# Reshaping a minibinder's interface with a nitroreductase

The target was a nitroreductase domain-containing protein from Propionibacteriaceae.

Target sequence: MANHTHEINDLLRGRWSPRNFDSTHDIAREDIDMMLEAARWAPSAMNRQPWKFIVGLRDETRERIDKHVRGYSDWALDASALIVNCYQKNPDSALDFALYDLGGAVAHMSVEAEDIGAKLRQFATFDRDGLANEFGLGDEWIPVTICAVGTPGEMASSFGRERKPASELTF

Starting binder sequence: SIFLDPSLSLQEKHDIVLKIILETLSENGLEESIIEKMKKVFDESSSKEEALIKILGMVAESGQKEEVPKELGDLVEDNIFPIV

Nothing here was measured; every structure and every effect on binding was predicted.

## The binder's fourth helix and tail

The first step made the swap P69V, and predicted binding surpassed that of the starting design. In the binder's fourth helix, proline had only grazed the target's G71, whereas valine settled against it. Glycine leaves its backbone exposed, and a small branched side chain plausibly covered that surface better. The variant became the current lead.

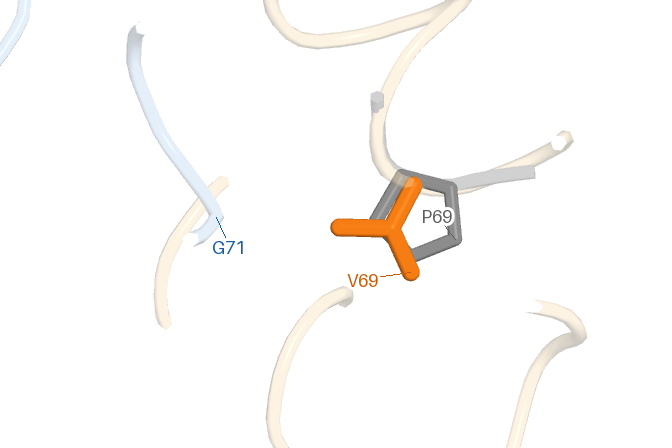
P69V beside target G71, with the old side chain in gray, the new one in orange and the target in blue. Dashes in these pictures mark polar contacts in a single prediction; the text goes by what most predictions agree on, which may be fewer bonds.

Together, E77L and I83K rendered the binder far less potent in the predictions. Binder E77 had formed a salt bridge with target R121, hydrogen-bonded to the side chain and backbone of T125, and rested on F123. In the binder's tail, I83 had lain against target Q122 and F123. The variant could not be placed reliably and was dropped. Leucine cannot supply glutamate's polar bonds, a likely cost, although the lysine may also have hurt.

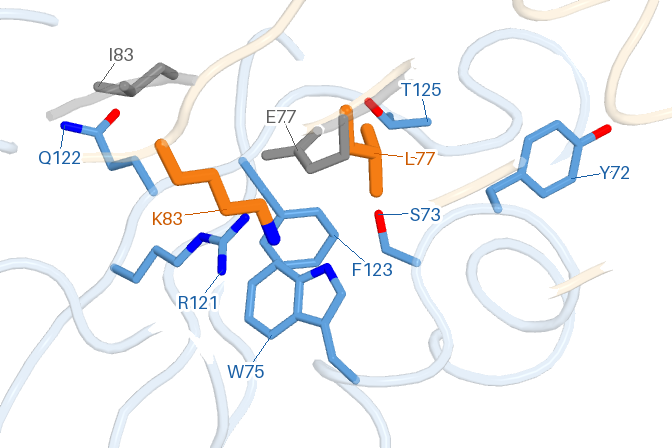
E77L and I83K laid onto the earlier design's pose, near target R121, Q122, F123 and T125.

The next variant, with E77M and F81Y, was expected to bind far less tightly than the current lead. Binder F81 had leaned on target A124, close to where E77 held R121 and T125. No trustworthy arrangement emerged after the swaps. Methionine has length and flexibility but no negative charge, which suggested that reach alone was insufficient, though tyrosine's share remained unknown. Neither swap was kept.

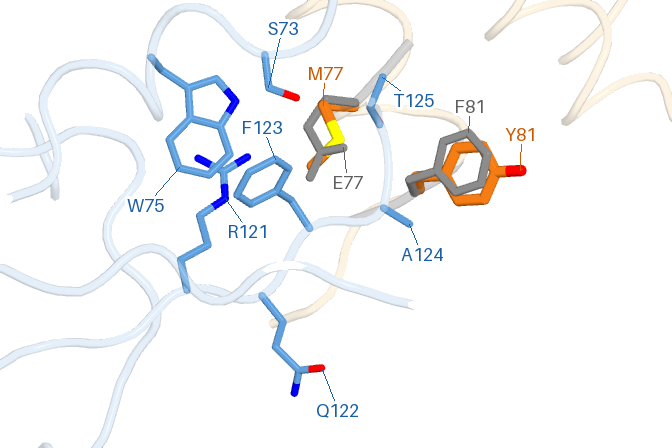
E77M and F81Y near target R121, F123, A124 and T125.

For G73I with V84M, the computed effect on binding was strongly unfavorable. Binder G73 had just brushed target Y72 and T125, while the binder's terminal V84 had touched target F159. This complex too was uncertain, and the current lead stood. A branched side chain in place of glycine may have crowded the helix away from the target, but the tail swap could not be excluded as a cause.

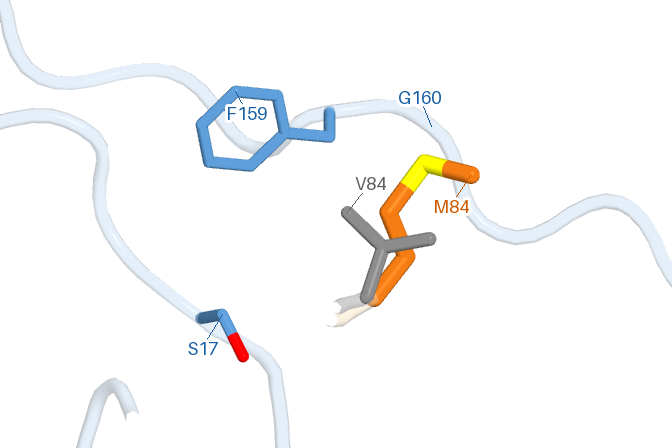
V84M near target S17, F159 and G160.

## The third helix and the rest of the binding face

Introducing F3R and A60K strongly favored predicted binding. In the binder's third helix, A60 had scarcely reached target G71. The longer lysine lay along target R70 and hydrogen-bonded to the backbones of K67 and R70, whose carbonyl oxygens are natural partners for its amino group. Binder F3 had made no lasting contact, and R3 sat near the target's similarly charged R19. Binder I83 also lost a backbone hydrogen bond to target S17. The lysine contacts offered the readier explanation, but neither swap was tested alone. Both entered the current lead.

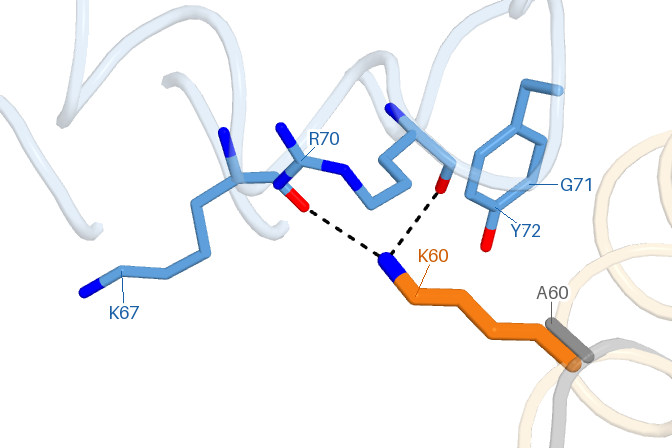
A60K beside target K67, R70, G71 and Y72.

With L56W, the complex was predicted to form far less readily. Binder L56, also in the third helix, had nestled against target Y72, and the tryptophan variant found no dependable placement. Both side chains are hydrophobic, so size or shape was the likely problem: a broad, rigid ring may not have fitted where leucine did. L56 stayed.

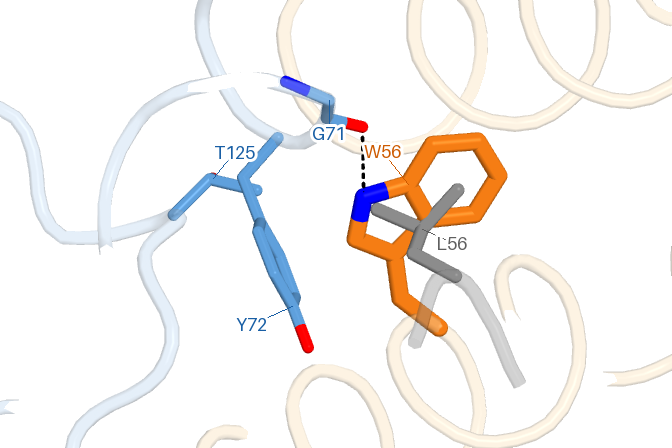
L56W near target G71, Y72 and T125.

Modelled binding by the variant carrying K60I and E77R trailed far behind that of the current lead. Isoleucine touched target G71 and Y72 but gave up lysine's hydrogen bonds. Arginine lost the salt bridge to target R121 and, while bonding to the backbone of target R19, brought positive charges together. The binder's tail shifted, gaining contacts with target R121 and R161 but leaving F123 and F159, and binder F81 left target A124. Charge reversal probably suited this arginine-rich patch poorly. The pair was discarded.

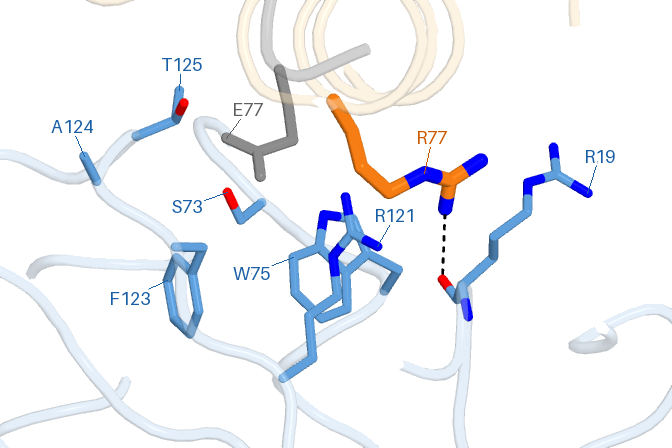
E77R among target R19, W75, R121 and T125.

E77Q combined with F81Y made the binder far less potent, as computed. Much looked unchanged: glutamine still hydrogen-bonded to target T125, and tyrosine still met target A124. However, the salt bridge to target R121 was gone, as was position 77's close fit against T125. Because glutamine resembles glutamate in shape, this pointed toward a need for the charge, although F81Y was never tested alone and may have contributed. The current lead was retained.

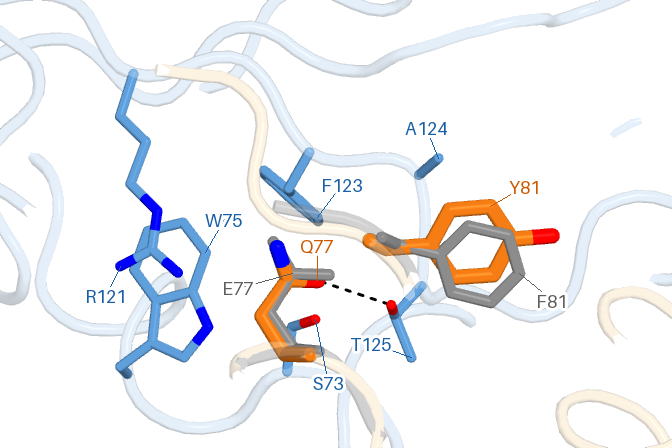
E77Q and F81Y near target R121, A124 and T125.

## The binder's loops and second helix

Taken alone, the S47N variant was expected to bind about as tightly as the current lead. Neither serine nor asparagine in this binder loop stayed in touch with the target, so exchanging these small polar residues presumably altered little at the interface. The swap was not carried forward.

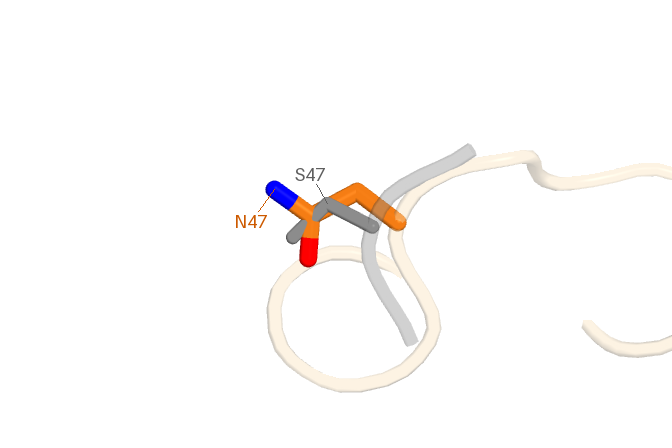
S47N, with no target residue close enough to be drawn.

For K37E, the predicted effect on binding was roughly neutral. This position in the binder's second helix had no persistent target contact before or after. Even a charge reversal apparently mattered little without a partner across the interface, and K37 remained.

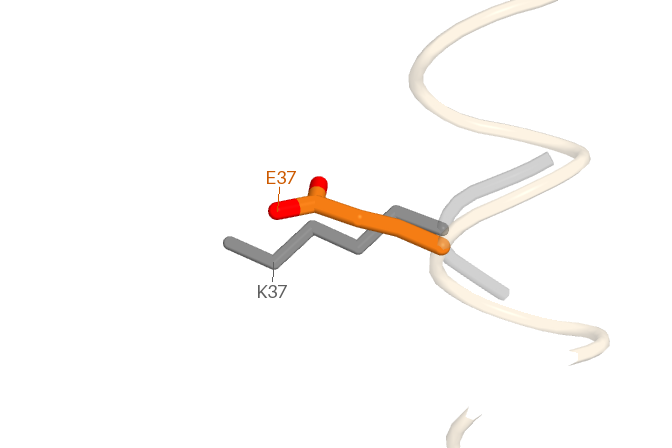
K37E, with no target residue near enough to show.

Q64M and P82I, both in binder loops, together favored binding in the model. Position 64 made no regular contact with either side chain. P82 had lacked one in the current lead too, but isoleucine reached target F159, whose aromatic ring suits a hydrocarbon neighbor. That contact was a plausible source of the gain, though an indirect contribution from methionine remained possible. Both swaps joined the current lead.

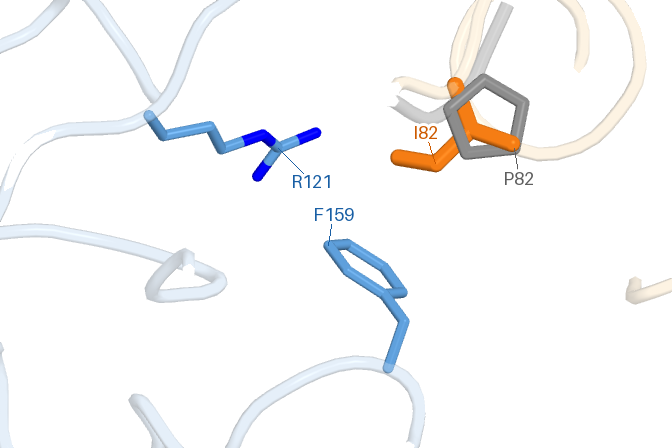
P82I beside target R121 and F159.

Upon the swap I83R, the complex was expected to form less readily. Arginine kept isoleucine's contact with target Q122 and made a backbone hydrogen bond to target S17, but no longer lay against F123. Elsewhere, binder E77 gained a bond to the backbone of target T125, and binder D78 and V84 reached target F159 and R161, respectively. These additions apparently did not repay trading a hydrophobic fit for a charged side chain, so I83 stayed.

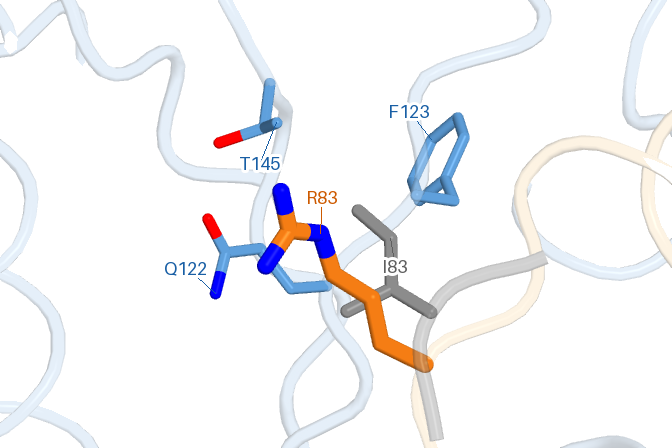
I83R near target Q122, F123 and T145.

## The target's loops around Y72, T125 and F159

With I53Q and E77N, predicted binding fell far short of the current lead's. In the binder's third helix, I53 had fitted against target Y72 and T125. Glutamine kept T125 but left Y72, hydrogen-bonding to target R128 and the A124 backbone. Asparagine abandoned target R121 and T125 for bonds to S73, W75 and the Y72 backbone, while the binder's tail added backbone bonds to target S17 and R163. New hydrogen bonds seemed a poor substitute for the salt bridge and hydrophobic contact, perhaps because polar groups must shed water to make them. Neither swap was adopted.

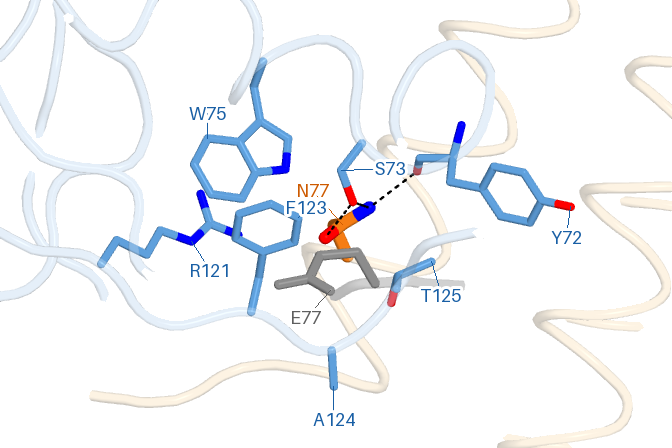
E77N among target Y72, S73, W75, R121 and T125.

The tail swaps I82F and I83L left the binder far less potent in the predictions. Phenylalanine lay against target S17, R19 and R121 instead of F159. Leucine kept target Q122 and gained a backbone bond to S17, but lost F123. Binder V84 also left target F159, and binder K60 no longer lay along target R70, although binder E77 and D78 gained contacts. Both replacements were hydrophobic, so the tail seemed to depend on shape as well. The current lead kept its isoleucines.

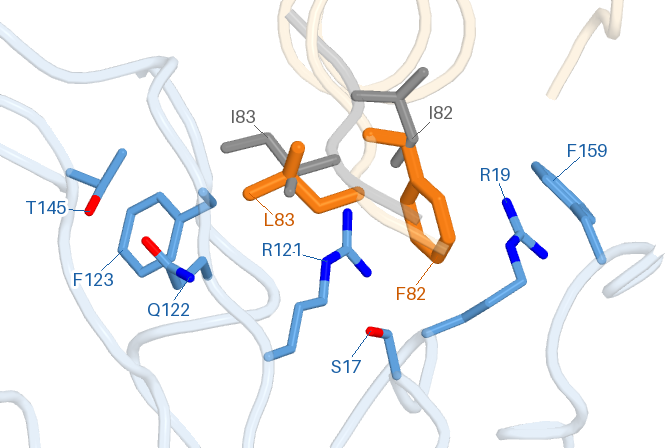
I82F and I83L near target S17, R19, R121, Q122, F123 and F159.

A variant bearing K60W and V76Q was predicted to bind far less tightly than the current lead. Binder K60 had bonded to the target backbone at K67 and R70, while binder V76, in the fourth helix, had only skimmed target T125. With no credible placement, the new contacts were unknown. Losing lysine's flexible, charged tip was a possible cause, consistent with the step containing K60I, but each time another swap came with it. The variant was set aside.

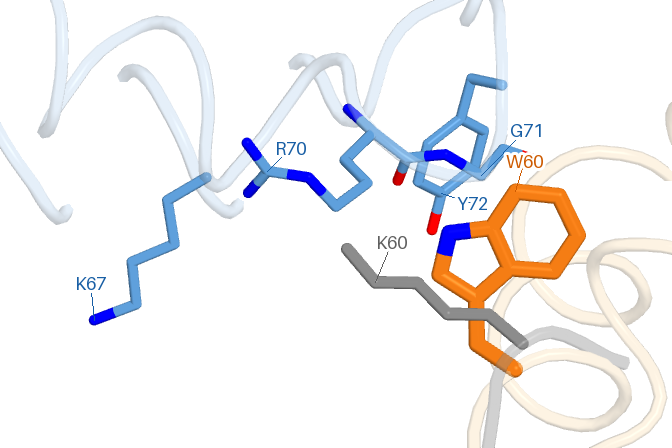
K60W laid onto the earlier design's pose, near target K67, R70, G71 and Y72.

For I53T, the modelled effect on binding was unfavorable. Threonine still touched target Y72 but no longer T125, and binder I83 lost its contact with target F123. Threonine is branched like isoleucine but smaller and more polar. Since glutamine had earlier kept T125 and lost Y72, spanning both seemed to call for isoleucine's hydrophobic bulk. I53 was retained.

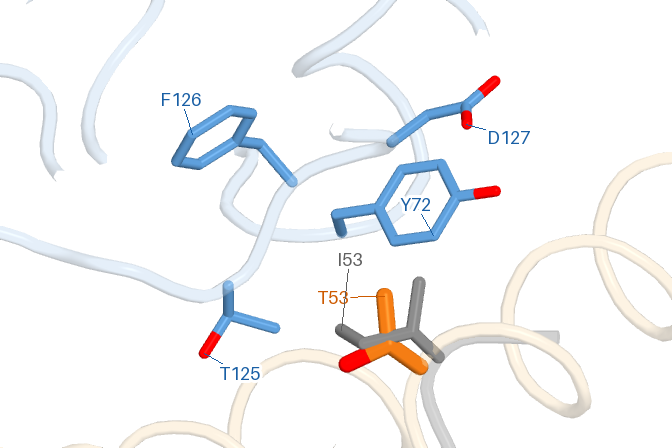
I53T near target Y72, T125, F126 and D127.

Placing E77D and F81W in the fourth helix disfavored predicted binding. Aspartate preserved the salt bridge to target R121 and the hydrogen bond to T125, and added a bond to W75. Tryptophan met only target A124, where phenylalanine had by then also touched T125. Binder G57 gained a backbone bond to target Y72, while binder K60 stopped resting along target R70. The decline was milder than in other steps altering E77, which fitted a role for negative charge, though its cause could not be assigned to either swap. Neither was kept.

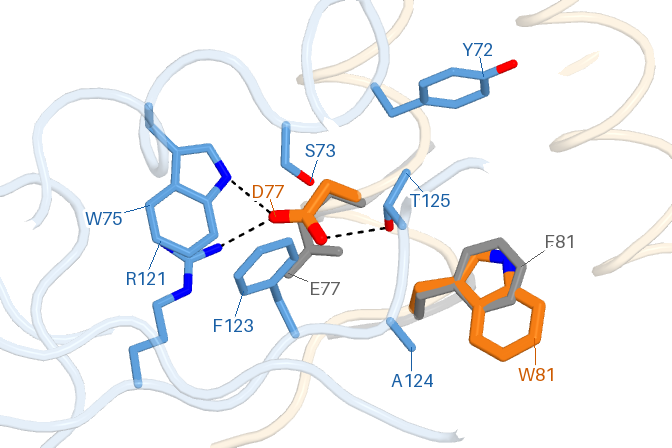
E77D and F81W near target W75, R121, A124 and T125.

## The whole interface

The best design overall carried F3R, A60K, Q64M, P69V and P82I. It was predicted to bind far better than the start, and its interface was modelled with confidence.

Final binder sequence: SIRLDPSLSLQEKHDIVLKIILETLSENGLEESIIEKMKKVFDESSSKEEALIKILGMVKESGMKEEVVKELGDLVEDNIFIIV

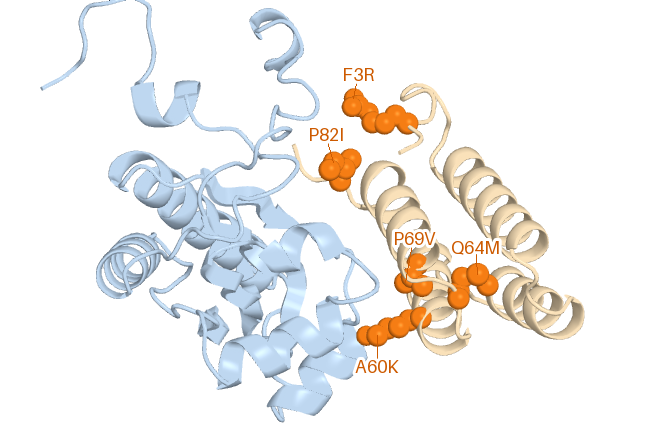
The final complex, with the target in pale blue, the binder in pale orange and side chains that differ from the start as orange spheres.

The predictions favored an acidic side chain at binder position 77, where glutamate paired with target R121 and hydrogen-bonded to T125. Every variant with a neutral or positive residue there fared far worse, although each carried a second swap. They also favored lysine at binder position 60, reaching the target backbone at K67 and R70. It arrived together with binder R3, which in the final complex bonded to the backbone of target F159 despite lying near R19.

Around these polar contacts, the predictions preferred closely fitted hydrophobic side chains. In the binder's helices, I53 and L56 met target Y72, V69 covered target G71, and F81 lay on target A124 and T125. In the tail, binder I82 and V84 met target F159, while binder I83 rested on target Q122 and F123. Binder K70 also touched target D74 but was never varied.

The single swaps argued against tryptophan at binder position 56, a smaller polar residue at 53 and arginine at 83. The paired swaps cautioned, less directly, against added bulk at 73 and larger or aromatic replacements at 81 and 82. Swaps without target contact, at 37 and 47, offered little. Across the interface, the predictions favored preserving charge pairing and hydrophobic fit over collecting extra hydrogen bonds at their expense.